The target is a bacterial phage tail assembly protein.

Target sequence: MKESIQEIKLSEPLQFGTERIETLTFRKAKAKDFREMPITPNVGDLLNVAAKLTAQPYSVIDMLSPKDMAEVMKILGELMGDGPETGVKL

Starting nanobody, numbered sequentially: EVQLVESGGGTVQPGGSLRLSCEVSGTDVSKARSGWDRQAPGKQRELVATIIGSGDTDYADSVKGRFAISRDKDKNTVYLEMNNLKPEDTAVYYCDVLFYDDDLGALVKSWGQGTQVTVSS

The two are predicted to dock like this:
Amino acid sequence: MKESIQEIKLSEPLQFGTERIETLTFRKAKAKDFREMPITPNVGDLLNVAAKLTAQPYSVIDMLSPKDMAEVMKILGELMGDGPETGVKL
Amino acid sequence: EVQLVESGGGTVQPGGSLRLSCEVSGTDVSKARSGWDRQAPGKQRELVATIIGSGDTDYADSVKGRFAISRDKDKNTVYLEMNNLKPEDTAVYYCDVLFYDDDLGALVKSWGQGTQVTVSS
């Protein structure tokens, strides 16, 4: 069963205050979400975009495991396009 | 390897117009964030326009209403239409793309060599 690409289930759930965060949900990206990328973006610049798109504090995104971080970066790449292509070719 | 080639720069009088082109190879502009930066002598490089694969756009306040970014997916080319040009628009203009590189498993940004725009009377 294929889940929405706009949500990921964290392999390592996070605790932020009294809230347990088990998933991240990404809204549709806008061009302004990527406006302030420097010439050579670092991980922190990409985390700022992820925080905007998930409506999570930067500190929450900064706590992601390496595995969950890699998935977030892949999702960011997909959100820059028209969305995932369906796999059907004619 | 991703390559970007800017063209369309030149010298124009105040109030004039130019259209910059950026031919992109090695990645698909419909799946990338593309943008135009500029750098005037002695100034910091600044982003002036951005477009993402959905077609959504964003502009710096200093150029809003005067510049328009667009793309041609068939030619894999990004454009910047510049209207009502002012002397303060004088700069080297660079295009850039931010894309997911499957081989690296990472987001990568590349930019071109730039094209000079000079606005003088």
């Amino acid at each position: 069963m294929k889940e929405s690409i706009q949500e990921i289930k964290l392999s390592e759930p996070l605790q932020f205050g009294t809230e347990r965060i088990e998933t991240l949900t990404f809204r549709k990206a806008k061009a302004k979400d990527f406006r302030e990328m420097p010439i050579t973006p670092n991980v922190g610049d990409l985390l700022n975009v992820a925080a905007k798109l998930t409506a999570q504090p930067y500190s929450v995104i900064d706590m992601l495991s390496p595995k969950d971080m890699a998935e977030v970066m892949k999702i960011l790449g997909e959100l820059m396009g028209d969305g995932p292509e369906t796999g059907v070719k004619l | 390897e991703v390559q970007l080639v800017e063209s369309g720069g030149g010298t124009v009088q105040p109030g004039g117009s130019l259209r910059l082109s950026c031919e992109v190879s090695g990645t698909d502009v419909s799946k990338a964030r593309s943008g135009w930066d500029r750098q005037a002598p002695g100034k910091q490089r600044e982003l002036v326009a951005t477009i993402i694969g959905s077609g959504d756009t964003d502009y710096a306040d200093s150029v809003k209403g005067r510049f328009a970014i667009s793309r041609d997916k068939d030619k894999n080319t990004v454009y910047l239409e510049m209207n009502n040009l002012k002397p303060e628009d004088t700069a080297v203009y660079y295009c850039d793309v931010l894309f997911y590189d499957d081989d690296l498993g990472a987001l990568v940004k590349s930019w071109g060599q730039g094209t000079q725009v000079t606005v003088s009377s």

All structures and outcomes here are computed predictions, and none has been confirmed by experiment.

Trial 1 introduces p.Ser54Asn, p.Thr57Ser and p.Lys109His into the starting nanobody, the initial reference. The Ser54 backbone hydrogen-bonds to target Asp82, Thr57 grazes target Ala31, and Lys109 bonds to the backbone of target Met37 and Pro38 while contacting Ile39 and Pro41. The predicted complex appears about as stable as the reference, which is retained. His109 keeps the Pro38 and Pro41 contacts, and the other two residues only brush the target, suggesting that the lost interactions are dispensable or offset.

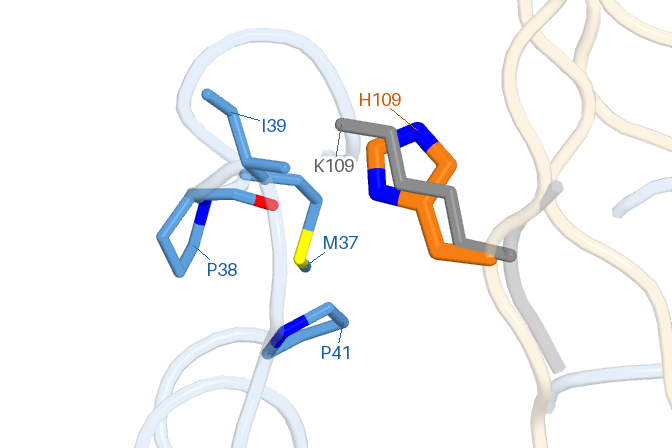
Binder p.Lys109His, with the old side chain gray, the new one orange, and target Met37, Pro38, Ile39 and Pro41 blue. Here and below, any dashes link polar atoms that lie close in one sampled model; the description keeps to bonds found in a majority of the models.

Trial 2 makes p.Thr57Phe in CDR2, where threonine grazes target Ala31. The predicted binding call is a gain, and the variant becomes the reference. Phenylalanine touches Ala31 just as lightly, so the contacts do not explain the improvement.

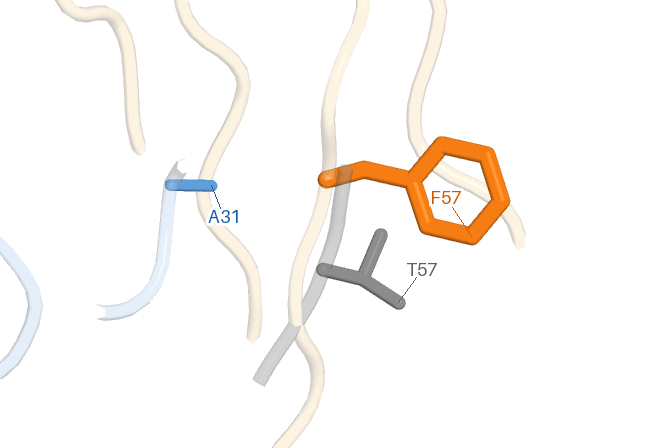
Binder p.Thr57Phe beside target Ala31.

Trial 3 tests p.Asp56Tyr. This CDR2 aspartate lies against target Lys30 and Ala31 and hydrogen-bonds to the Ala31 backbone. Next to the reference, the variant is predicted to bind far worse. No reliable pose emerges, but a small acidic side chain may be needed beside the positively charged lysine.

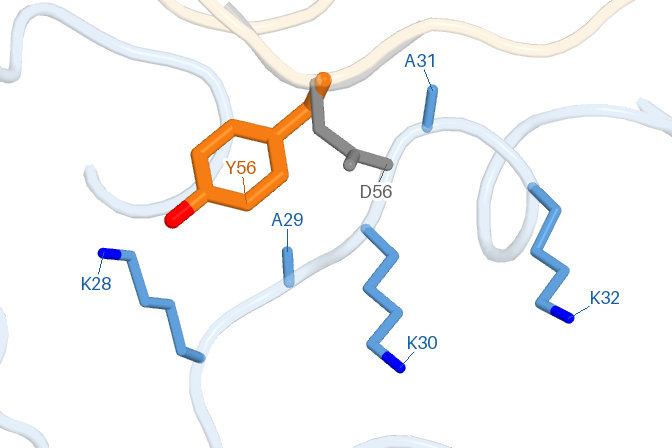
Binder p.Asp56Tyr overlaid on the earlier pose, with target Lys28 through Lys32.

Trial 4 makes p.Ile52Leu in CDR2, where isoleucine contacts target Lys30 and Ala31. The leucine form is predicted to perform far better than the reference and replaces it. Leu52 also reaches target Ala29, Phe34 and Met80, so branching farther from the backbone probably fits this hydrophobic patch better. Among other adjustments, binder Asp37 and Trp111 gain contacts with target Ile39 and Thr40, respectively, and binder Lys109 trades its bond to the target Pro38 backbone for one to Ile39.

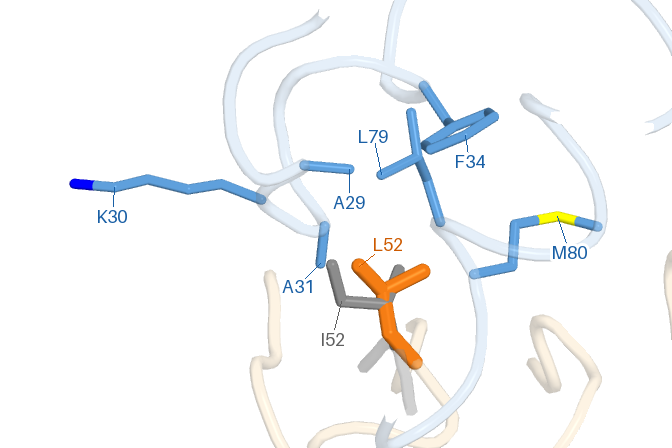
Binder p.Ile52Leu with target Ala29, Lys30, Ala31, Phe34, Leu79 and Met80.

Trial 5 combines p.Ser30Ile, p.Arg33Pro and p.Leu107Phe. In CDR1, Ser30 shares a backbone hydrogen bond with target Asp82 and Arg33 rests on target Phe34 and Met80; in CDR3, Leu107 meets target Leu46 and Leu76. The modelled complex appears far less stable than the reference. The binder cannot be placed with confidence. Proline may distort CDR1, although no mutation is isolated.

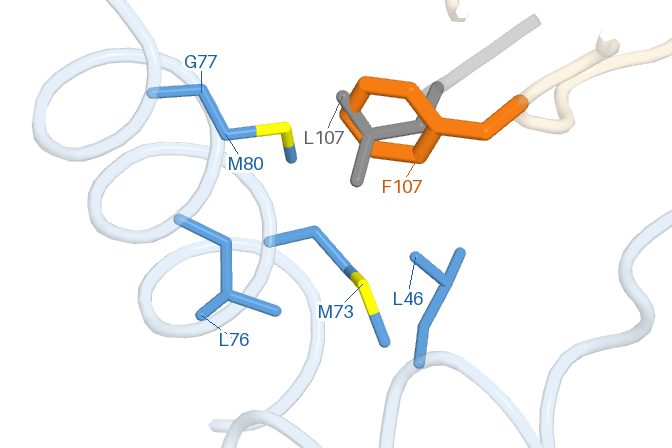
Binder p.Leu107Phe with target Leu46, Met73, Leu76, Gly77 and Met80.

Trial 6 tests p.Ser30Gly, removing the serine whose backbone bonds to target Asp82. The computed binding call is essentially no change, and the reference stands. Gly30 only skims target Gly81 and Asp82, while binder Ser54 gains a backbone bond to target Met80 that may compensate.

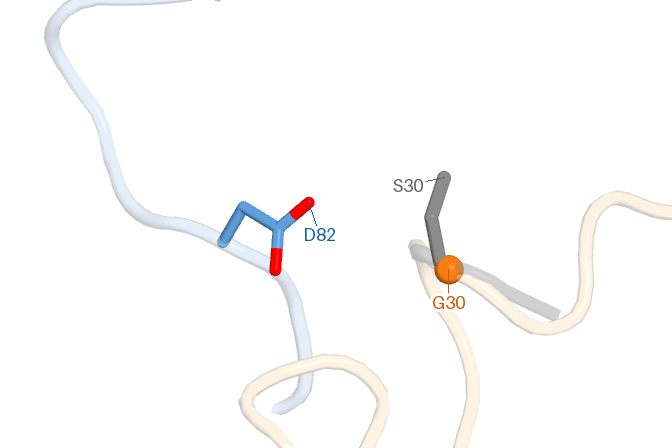
Binder p.Ser30Gly beside target Asp82.

Trial 7 combines p.Arg33Asn, p.Asp58Tyr and p.Leu107Ile. Asp58 contacts target Ala31 and Lys32 and forms a salt bridge with Arg35, while binder Arg33 and Leu107 cover target Phe34, Met80, Leu46 and Leu76. The variant is expected to bind far worse than the reference. The pose shifts, none of the new residues holds a stable contact, and binder Lys73 loses its salt bridge to target Asp82. Losing charge pairing and hydrophobic packing together is a plausible cause.

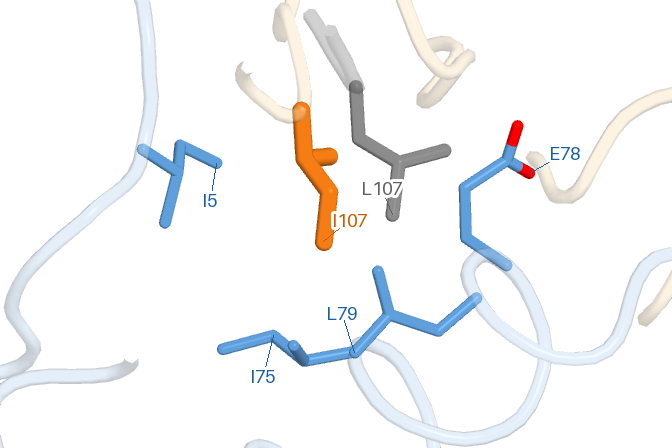
Binder p.Leu107Ile, with the old binder overlaid on the new pose, and target Ile5, Ile75, Glu78 and Leu79.

Trial 8 introduces p.Asp58Val, p.Tyr100Gly and p.Leu107Lys. Asp58 pairs with target Arg35, Tyr100 lies on target Met73 and Lys74, and Leu107 meets target Leu46 and Leu76. This form is predicted to perform far worse than the reference. Its placement is uncertain, and each mutation could contribute: valine removes a charge, glycine removes a ring, and lysine brings charge to a nonpolar surface.

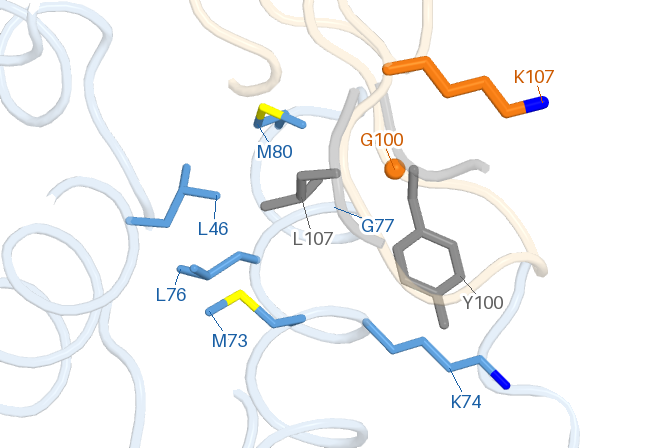
Binder p.Leu107Lys and p.Tyr100Gly overlaid on the earlier pose, with target Leu46, Met73, Lys74 and Leu76.

Trial 9 tests p.Gly53His in CDR2, where glycine shares a backbone hydrogen bond with target Met80. The predicted complex appears far less stable than the reference. No dependable pose is found; such a close approach of backbones may leave no room for a bulky side chain.

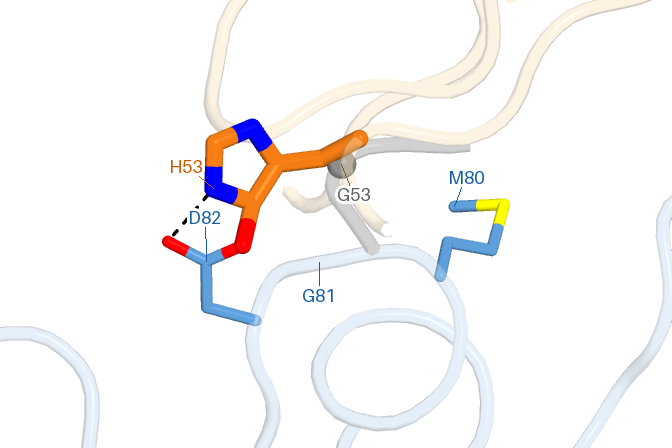
Binder p.Gly53His with target Met80, Gly81 and Asp82.

Trial 10 makes p.Ser30Arg at the serine bonded to the backbone of target Asp82. The predicted binding call is about unchanged, and the reference is kept. Arg30 preserves the bond and adds packing against Asp82, but binder Lys73 loses its salt bridge to that residue, so the effects may cancel.

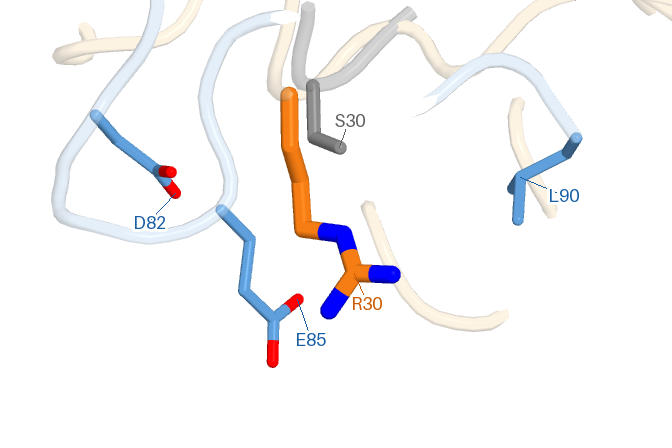
Binder p.Ser30Arg with target Asp82, Glu85 and Leu90.

Trial 11 combines p.Ser30Ile, p.Asp58Asn and p.Tyr59Arg. Ser30 bonds to target Asp82, Asp58 pairs with target Arg35, and Tyr59 has no persistent contact. Next to the reference, the variant is predicted to bind far worse. It has no well-defined pose. Neutralizing Asp58 and adding an adjacent positive charge could disfavor the approach to Arg35, though the three effects cannot be separated.

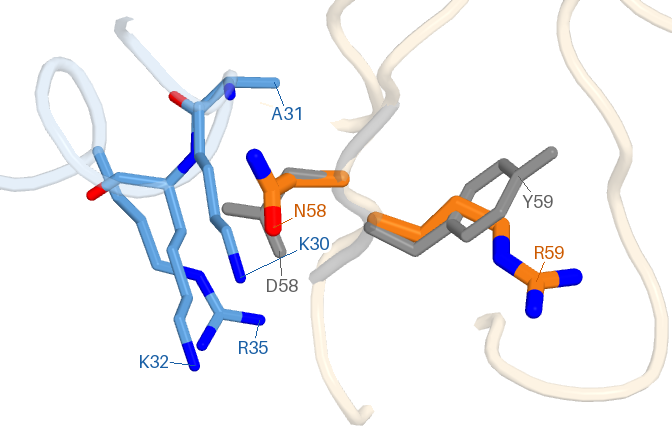
Binder p.Asp58Asn and p.Tyr59Arg overlaid on the earlier pose, with target Lys30, Ala31, Lys32 and Arg35.

Trial 12 introduces p.Leu52Ile, p.Leu107Phe and p.Lys109His. Leu52 spans target Ala29 to Ala31, Phe34 and Met80; Leu107 meets target Leu46 and Leu76; Lys109 bonds to the target Ile39 backbone and touches Pro41. This form is computed to perform far worse than the reference. Phe107 adds target Met73, Gly77 and Met80, and His109 keeps the bond, but Ile52 no longer reaches Phe34 or Met80. Given trial 4, the reversion probably accounts for much of the loss.

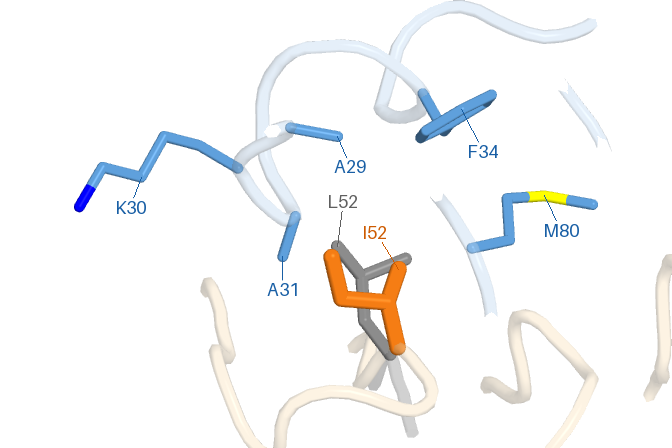
Binder p.Leu52Ile with target Ala29, Lys30, Ala31, Phe34 and Met80.

Trial 13 tests p.Asp56Thr, where aspartate contacts target Lys30 and bonds to the Ala31 backbone. The modelled complex appears far less stable than the reference. Threonine keeps the bond but loses Lys30, and binder Asp37 and Lys109 lose interactions with target Ile39. As with tyrosine, the missing negative charge is a likely cause.

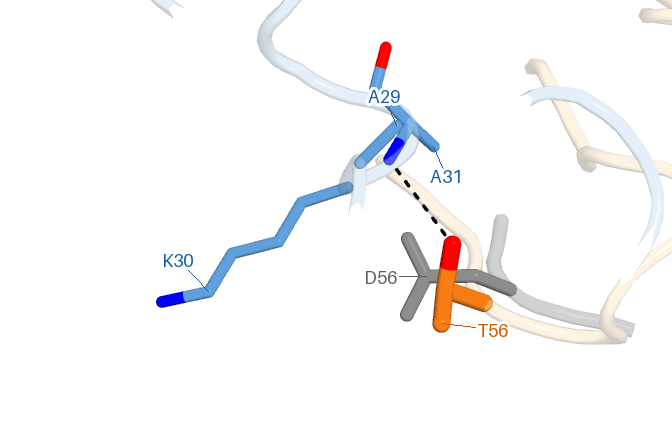
Binder p.Asp56Thr with target Ala29, Lys30 and Ala31.

Trial 14 makes p.Tyr100Asn in CDR3, where tyrosine lies on the target helix at Met73 and Lys74. The predicted binding call is a large loss. Asn100 makes no lasting contact, probably because it is too short and polar to cover the nonpolar parts of those side chains.

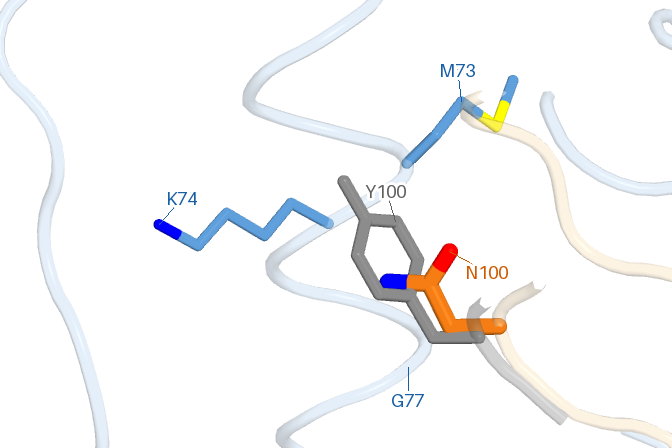
Binder p.Tyr100Asn with target Met73, Lys74 and Gly77.

Trial 15 combines p.Asp102Ser, p.Gly105Ala and p.Ala106Leu at CDR3 positions without persistent target contacts. The variant is predicted to bind better than the reference and succeeds it. Ser102 stays free, Ala105 brushes target Ala70 and Met73, and Leu106 brushes target Val43 and Met73. Binder Leu98 gains packing against target Leu46, and binder Ser54 a backbone bond to target Met80. A less flexible, more hydrophobic loop may seat better, but no single mutation can be credited.

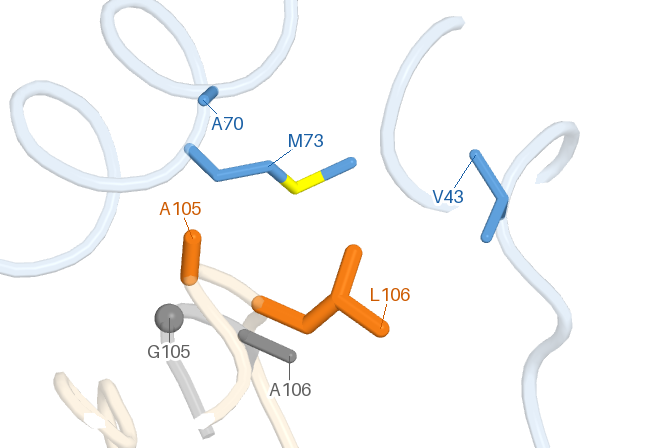
Binder p.Ala106Leu and p.Gly105Ala with target Val43, Ala70 and Met73.

Trial 16 introduces p.Leu52Ile, p.Phe99Trp and p.Ala105Leu. Leu52 covers target Ala29 to Ala31, Phe34 and Met80, Phe99 grazes target Met80, and Ala105 grazes target Ala70 and Met73. This form is predicted to perform far worse than the reference. Trp99 remains peripheral and Leu105 settles against Ala70, while Ile52 again loses Phe34 and Met80. The reversion is the likeliest cause, although the other mutations may contribute.

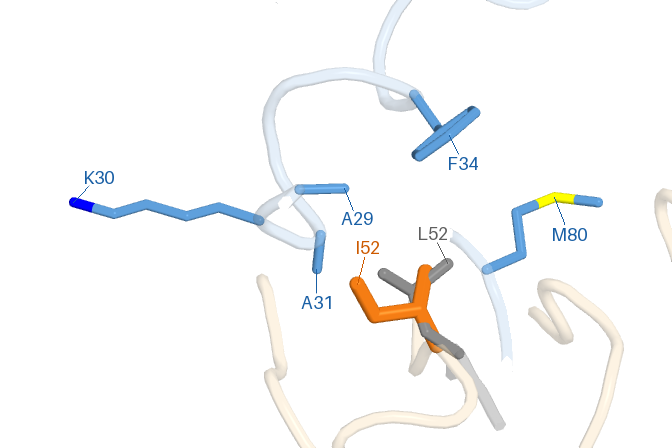
Binder p.Leu52Ile beside target Ala29 to Ala31, Phe34 and Met80.

The best design is that of trial 15, carrying p.Ile52Leu, p.Thr57Phe, p.Asp102Ser, p.Gly105Ala and p.Ala106Leu. It is predicted to bind far better than the starting nanobody, with a confidently modelled interface.

Final sequence: EVQLVESGGGTVQPGGSLRLSCEVSGTDVSKARSGWDRQAPGKQRELVATILGSGDFDYADSVKGRFAISRDKDKNTVYLEMNNLKPEDTAVYYCDVLFYDSDLALLVKSWGQGTQVTVSS

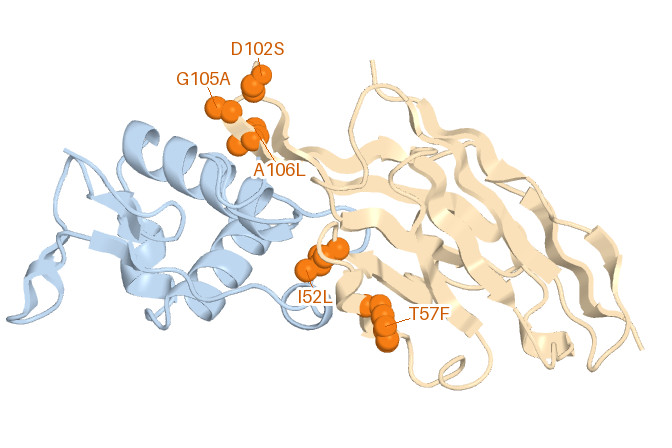
The final complex, with the target pale blue, the binder pale orange and side chains that differ from the start as orange spheres.

The predictions favor a binder that covers the target's hydrophobic surface and pairs with the charges around it. In CDR2, this means Leu52 reaching target Phe34 and Met80, Gly53 against the target Met80 backbone, and Asp56 beside target Lys30. In CDR3, it means a large side chain such as Tyr100 on target Met73 and Lys74. Binder Arg33 on target Phe34, Asp58 paired with target Arg35, and Leu107 on target Leu46 and Leu76 also seem worth keeping, although they are changed only in combinations. Binder Lys109 and framework residues Asp37, Arg45, Leu47 and Trp111 complete the interface around target Ile39.

The predictions also favor binder Phe57 and the Ser102, Ala105 and Leu106 set, despite little direct contact, while position 30 tolerates glycine or arginine. They disfavor isoleucine at 52, histidine at 53, tyrosine or threonine at 56, and asparagine at 100.